User: The target is a DUF4258 domain-containing protein from Thermodesulfobacteriota: MDLPYEPKKLETWIQEIRLLVSLEKVSLKKHCILRMRQRRISIDEFKEAMSHAKIVEYYQDDYPLPSALILGFTALGRPLHAVAALDQNSEMLWIITLYEPTIELWDDQFKNRK

The starting design is a 64-residue minibinder: MTVDELFDKYDEAIAEIEKMGGEDAKKALKKLEESFMEEMRENGMSDEDKGYMKKLFRAKENQL

Where do they meet?

Model: The binder's third helix lies across the target's strand residues Tyr59, Val83, Ile96, Thr97 and Tyr99, and reaches loops carrying Asp62, Tyr63, Trp106 and Arg113. Its first helix meets the target's Lys30, His31 and Arg35. All structures and binding effects here are computed, with no experimental measurement behind them. Each mutant is a variant of the incumbent, the best binder so far, and is compared with it.

User: What happens with Tyr10 to Gln and Arg58 to Val?

Model: Predicted affinity falls sharply, and the mutant cannot be placed reliably. Originally, Tyr10 rests against the target's His31, while Arg58 lies on its Tyr59 and forms a salt bridge with its Asp62. Valine cannot supply that charge, though either substitution could be responsible.

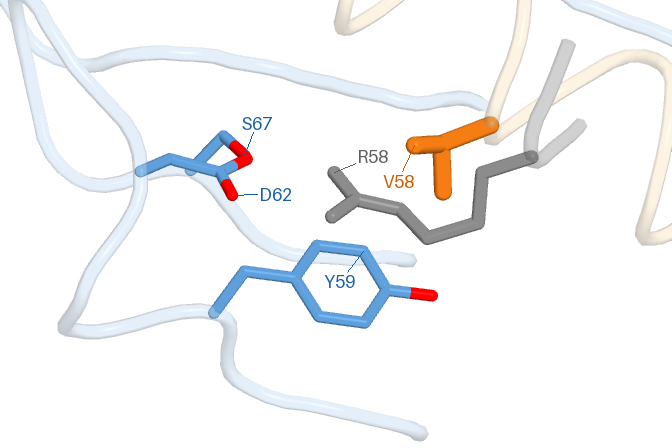
Arg58 to Val, with the old side chain gray, the new one orange, and target residues Tyr59, Asp62 and Ser67 blue. Only one of the repeated predictions is pictured each time, with dashes for its possible hydrogen bonds; the text counts only contacts that most of the models share.

User: And Gln63 to His with Leu64 to Ala?

Model: The modelled interface deteriorates badly, leaving no dependable binding mode. Gln63 normally hydrogen-bonds to the target's Arg39 and touches its Tyr99, whereas Leu64 only grazes its Leu105. That suggests the glutamine is the greater loss.

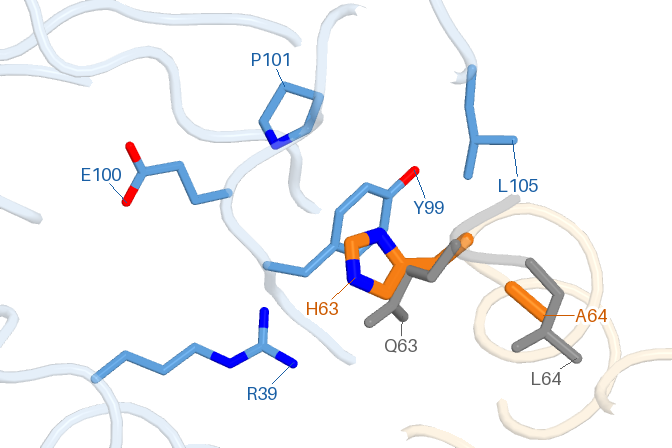
Gln63 to His and Leu64 to Ala, with target residues Arg39, Tyr99 and Leu105.

User: What about Ala59 to Gly and Leu64 to Ile?

Model: The pair is expected to hurt. Alanine's methyl sits against the target's Tyr99, which glycine hardly reaches, and glycine may also loosen the helix. Ile64 stays peripheral. Salt bridges shift too: the binder's Asp8 replaces Asp4 at the target's Lys30, and its Asp11 loses the target's Arg35.

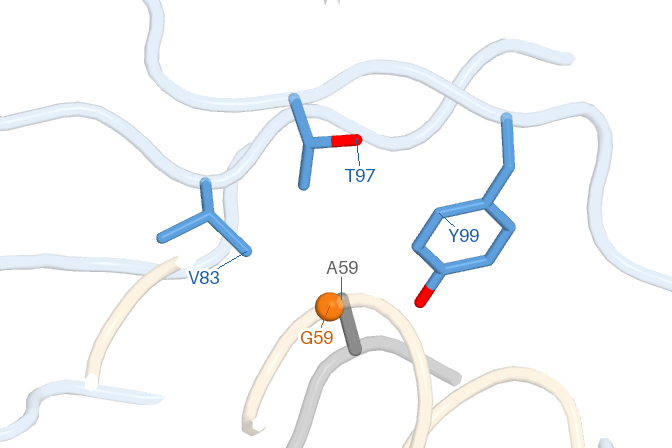
Ala59 to Gly, with target residues Val83, Thr97 and Tyr99.

User: Suppose Glu48 to Val, Tyr52 to Val, Arg58 to Glu and Ala59 to Leu come together.

Model: Predicted affinity drops steeply, with no trustworthy complex. The starting Glu48 touches the target's Pro64, and Tyr52 covers its Lys29 and Ile96. Shorter valines, an acid facing the target's Asp62 and extra bulk beside its Tyr99 could all contribute.

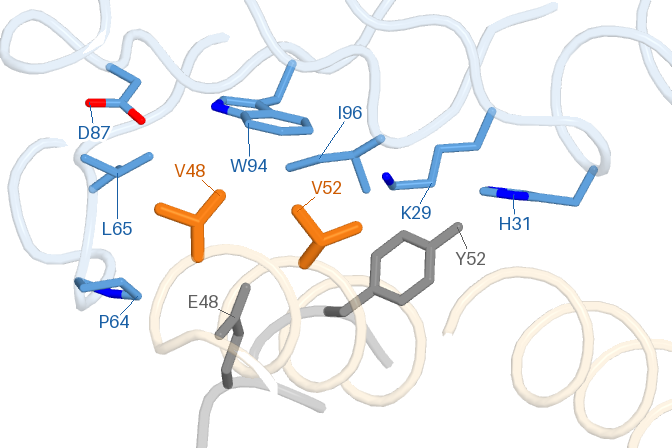
Tyr52 to Val and Glu48 to Val, with target residues Lys29, Pro64 and Ile96.

User: How about Leu56 to Ile and Asn62 to Asp?

Model: The modelled interface improves, and this mutant becomes the incumbent. Ile56 keeps leucine's contacts with the target's His31 and Thr97 and adds its Ile96. The binder's Asp62 forms a salt bridge with the target's Arg113, but gives up asparagine's hydrogen bonds to its Tyr99 and Trp106. Elsewhere, the binder's Asp4 and Asp11 lose their salt bridges. Better nonpolar fit or the new charge pair could explain the gain.

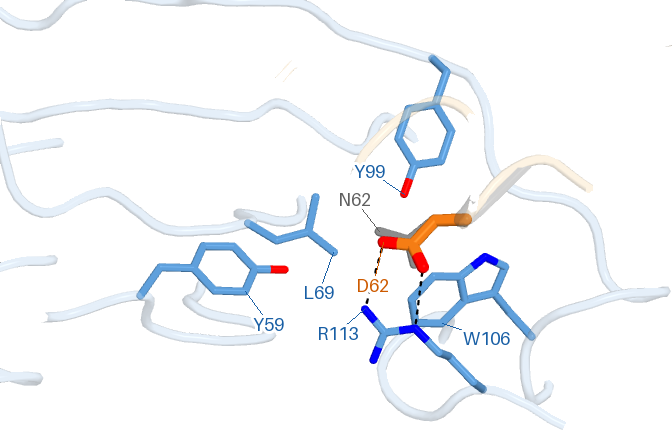
Asn62 to Asp, with target residues Tyr99, Trp106 and Arg113.

User: What do Asp8 to Asn and Arg58 to Phe do?

Model: They are expected to hurt severely, and the binder's placement becomes uncertain. Asp8 has no steady partner, but the incumbent's Arg58 engages the target's Tyr59, Asp62 and Ser67. A phenyl ring offers neither charge nor hydrogen bonds, making it the likelier cause.

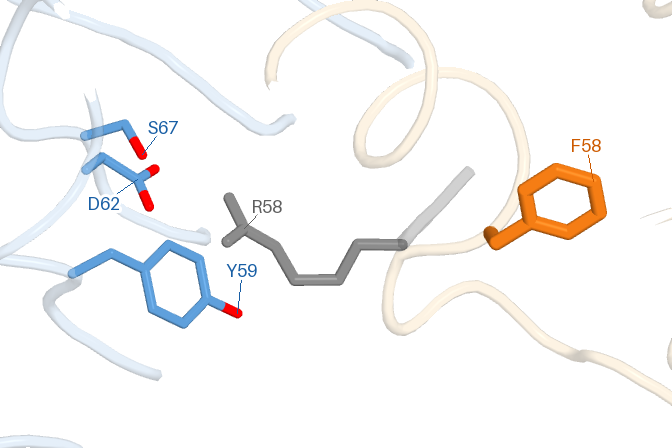
Arg58 to Phe, with target residues Tyr59, Asp62 and Ser67.

User: And Lys55 to Thr with Leu64 to Val?

Model: Predicted affinity holds about level, so the incumbent stays. Lys55 stretches across the target's Asp62, Ser67, Val83 and Ile96 and hydrogen-bonds to the backbone of its Tyr63. Threonine keeps the Val83 and Ile96 contacts and hydrogen-bonds to that aspartate instead, apparently a fair exchange. Val64 remains marginal.

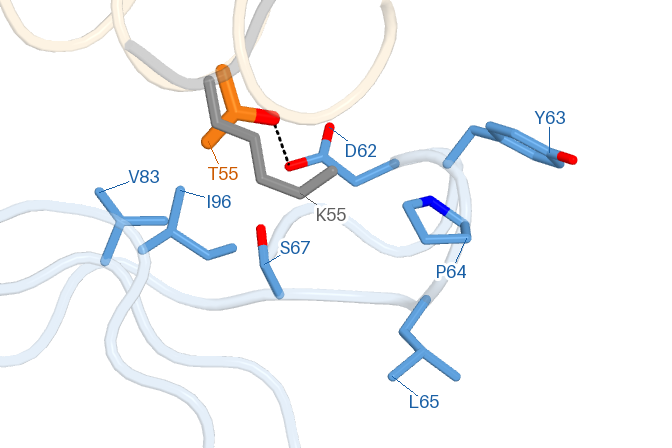
Lys55 to Thr, with target residues Asp62, Tyr63, Val83 and Ile96.

User: What of Asp8 to Leu, Ile56 to Val, Ala59 to Arg and Gln63 to Arg?

Model: The modelled interface deteriorates greatly, and no arrangement is convincing. The incumbent's Gln63 hydrogen-bonds to the target's Arg35, which could repel an arginine. Arg59 may crowd the target's Tyr99, and Val56 offers less nonpolar surface. Their individual effects are unresolved.

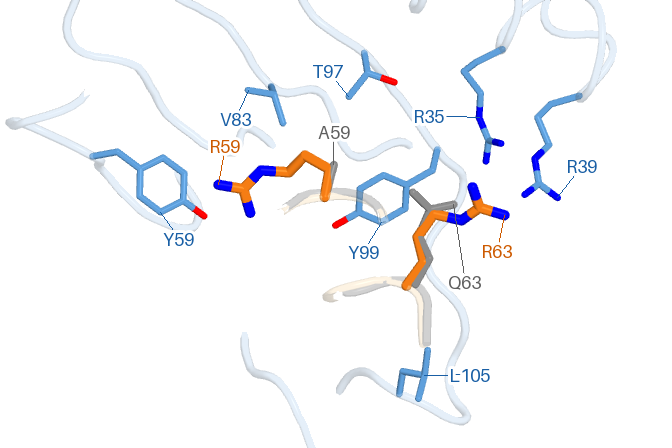
Gln63 to Arg and Ala59 to Arg, laid onto the earlier design's pose, with target residues Arg35, Arg39 and Tyr99.

User: How do Asp4 to Ser and Asp47 to Lys fare?

Model: Predicted affinity falls. Ser4 still touches the target's Lys30, and Lys47 its Tyr63, so the contacts do not explain the decline. Removing an acid near Lys30 might weaken longer-range attraction.

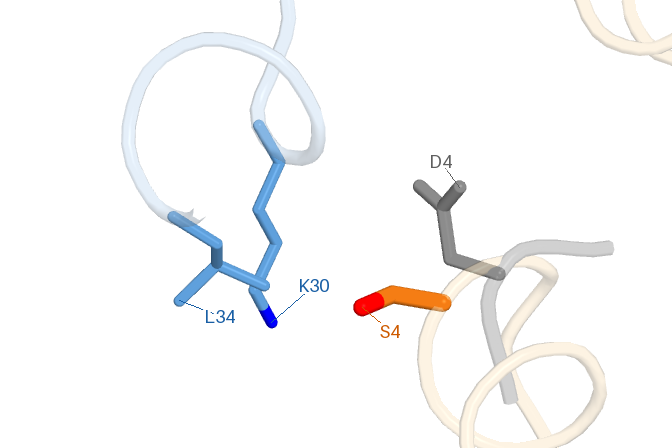
Asp4 to Ser, with target residues Lys30 and Leu34.

User: Take Asp4 to Glu, Gly51 to Arg, Ile56 to Val and Leu64 to Lys.

Model: This set is expected to hurt greatly, and it yields no reliable complex. Gly51 just brushes the target's Tyr63, so arginine may lack room there. Valine would also trim Ile56's nonpolar contact, but no single cause is established.

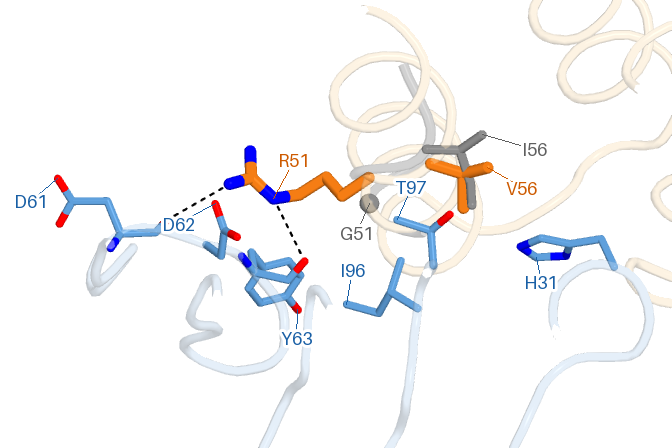
Ile56 to Val and Gly51 to Arg, with target residues His31, Tyr63, Ile96 and Thr97.

User: What about Phe7 to Tyr, Lys55 to Phe, Lys60 to Thr and Leu64 to Tyr?

Model: There is a large fall in predicted affinity, with the binding geometry unresolved. Phe7 ordinarily leans on the target's His31. A rigid ring at binder position 55 may fit poorly where lysine reaches the target's backbone, though the other substitutions cloud that inference.

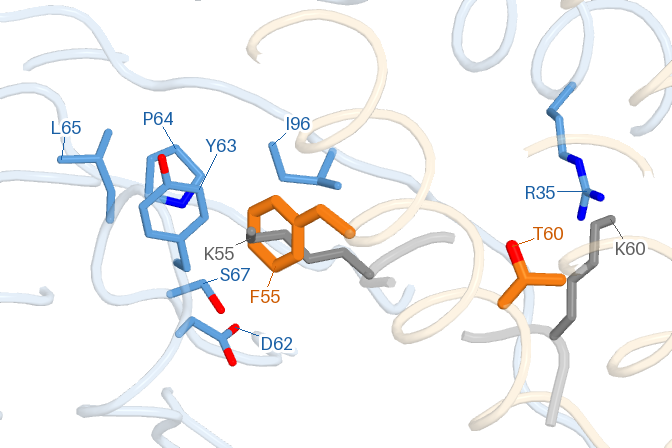
Lys55 to Phe and Lys60 to Thr, with target residues Arg35, Asp62, Tyr63 and Ile96.

User: And Glu48 to Gln with Arg58 to Lys?

Model: The modelled interface deteriorates sharply. Gln48 preserves contact with the target's Tyr63 and Pro64. Lys58, however, loses arginine's contacts with the target's Tyr59, Asp62 and Ser67 and ends up near its positive Arg113. The binder's Lys55 picks up the salt bridge, yet charge alone seems unable to replace arginine's flat, hydrogen-bonding tip.

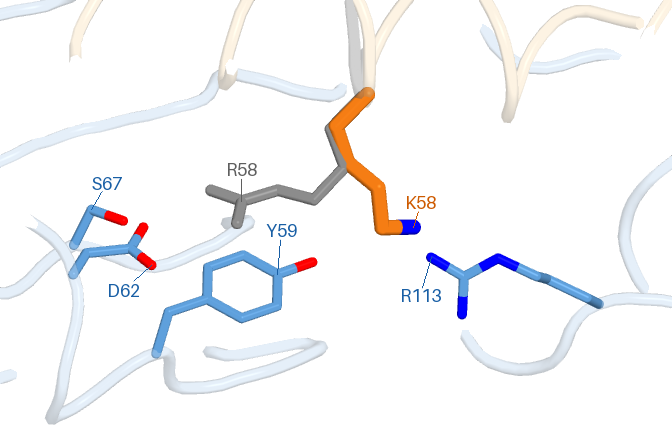
Arg58 to Lys, with target residues Tyr59, Asp62, Ser67 and Arg113.

User: What happens with Phe7 to Leu and Arg58 to His?

Model: Predicted affinity falls a long way. Leu7 still meets the target's His31, but His58 only skims its Tyr59 and Arg113. Histidine is probably too short to reproduce arginine's salt bridge and hydrogen bond.

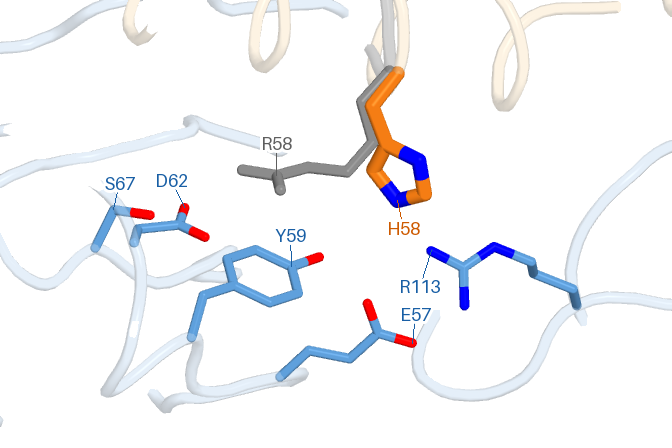
Arg58 to His, with target residues Tyr59, Asp62, Ser67 and Arg113.

User: How about Tyr52 to Arg and Lys60 to Glu?

Model: The modelled interface is about as good as before, and the incumbent stands. Glu60 replaces a like-charge encounter with salt bridges to the target's Arg35 and Arg39. Arg52 keeps the target's Ile96 but loses its Lys29, and the binder's Ile56 slips off its Thr97. Gains and losses may cancel.

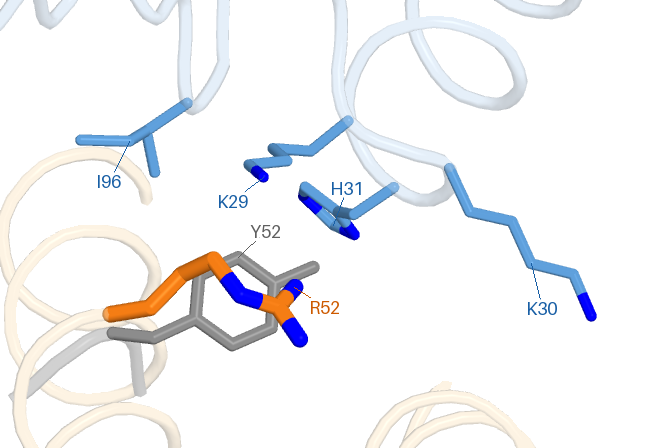
Tyr52 to Arg, with target residues Lys29 and Ile96.

User: Consider Phe7 to Trp, Lys55 to Asn, Arg58 to Trp and Ala59 to Leu.

Model: Together they are expected to hurt badly, leaving the binder without a credible position. Tryptophan cannot maintain Arg58's salt bridge, and asparagine lacks Lys55's reach across the target's Val83 and Ile96. Added bulk at binder positions 7 and 59 may compound this.

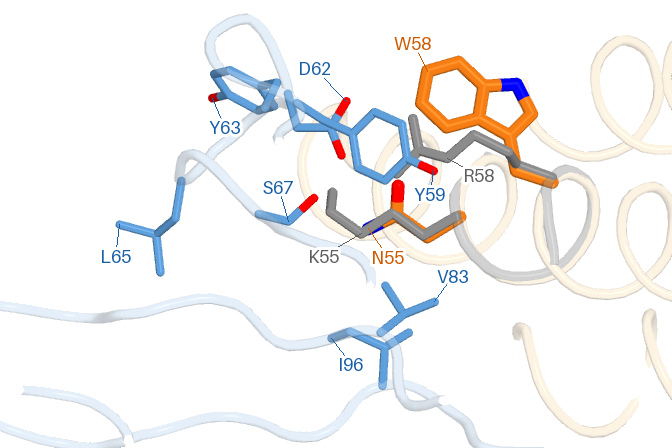
Lys55 to Asn and Arg58 to Trp, laid onto the earlier design's pose, with target residues Tyr59, Asp62, Val83 and Ile96.

User: What about Asp47 to Lys, Lys60 to Gln, Asp62 to Asn and Leu64 to Val?

Model: Predicted affinity rises, making this the new incumbent, with Ile56 retained. Gln60 hydrogen-bonds to the target's Arg35, removing a likely repulsion. The restored Asn62 trades its salt bridge for hydrogen bonds to the target's Tyr99, Arg113 and Trp106, the last involving backbone. Lys47 and Val64 keep their predecessors' contacts, while Ile56 loses the target's Thr97. The polar changes plausibly drive the gain, although neither is isolated.

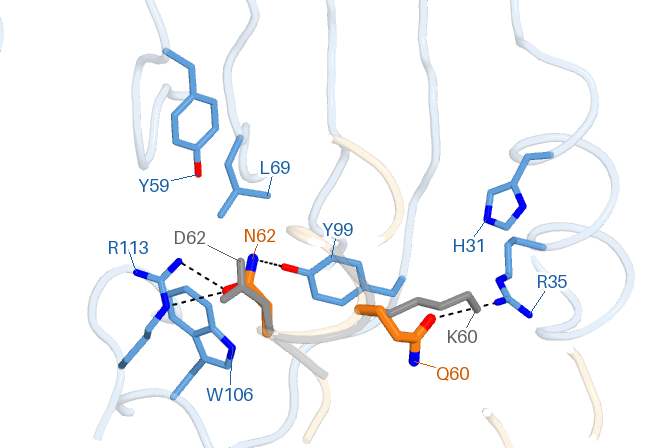
Asp62 to Asn and Lys60 to Gln, with target residues Arg35, Tyr99, Trp106 and Arg113.

User: And Phe7 to Leu with Ala59 to Leu?

Model: The modelled interface deteriorates severely, with no well-defined complex. An earlier Leu7 mutant still reached the target's His31, so suspicion falls on Leu59, which may be too large for alanine's space against the target's Tyr99.

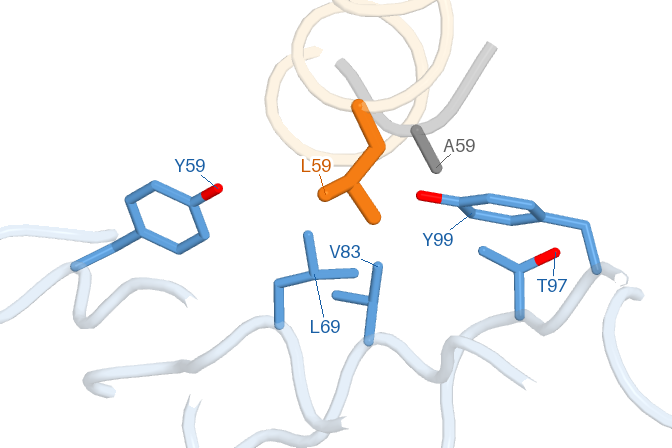
Ala59 to Leu, laid onto the earlier design's pose, with target residues Val83, Thr97 and Tyr99.

User: What do Tyr52 to Phe and Lys55 to Arg do?

Model: They are expected to hurt. Phe52 retains the target's Lys29 and Ile96. Arg55 keeps the backbone hydrogen bond but loses the target's Ser67 and Val83. The binder's Arg58 also loses Ser67 and its Ala59 loses Tyr99, despite a new salt bridge from its Glu18 to the target's Arg39. The broader side chain at 55 may shift the helix.

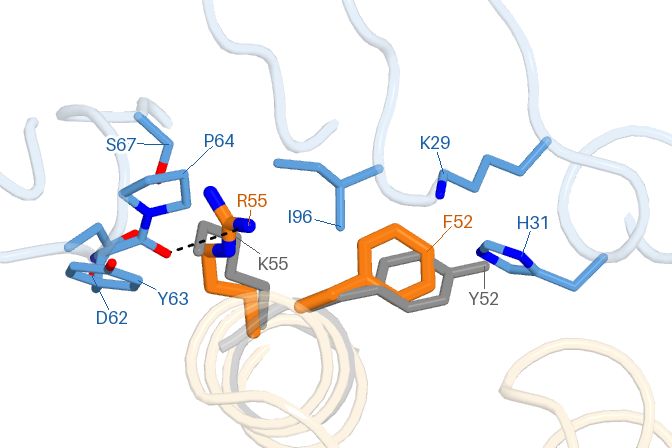
Lys55 to Arg and Tyr52 to Phe, with target residues Lys29, Asp62, Val83 and Ile96.

User: Which design comes out best, and what does this target want?

Model: The best carries Asp47 to Lys, Leu56 to Ile, Lys60 to Gln and Leu64 to Val, with predicted affinity far above the start and a confidently modelled interface: MTVDELFDKYDEAIAEIEKMGGEDAKKALKKLEESFMEEMRENGMSKEDKGYMKKIFRAQENQV

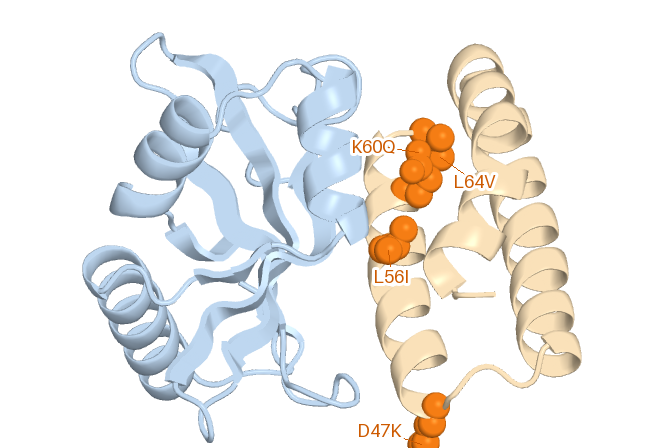
The whole final complex, with the target pale blue, the binder pale orange and side chains that differ from the start as orange spheres.

Since substitutions always come in groups, preferences at single positions are inferences. The predictions favor a third helix with arginine at 58, engaging the target's Tyr59, Asp62 and Ser67, and a small alanine at 59 against its Tyr99. They favor lysine or threonine at 55 over the target's Val83 and Ile96, isoleucine at 56 against its His31 and Ile96, and tyrosine at 52 across its Lys29 and Ile96. On the first helix, the best design keeps Asp4 and Phe7 beside the target's Lys30 and His31.

Toward the target's Arg35, Arg39 and Arg113, the predictions favor neutral hydrogen-bonding amides on the binder: Gln60, Gln63 and Asn62, with Glu60 and Asp62 also appearing tolerable. Position 64 contributes little contact. They argue against replacing Arg58, even with lysine, against glycine or bulk at 59, against bulkier side chains at 55, and against positive charges facing the target's arginines.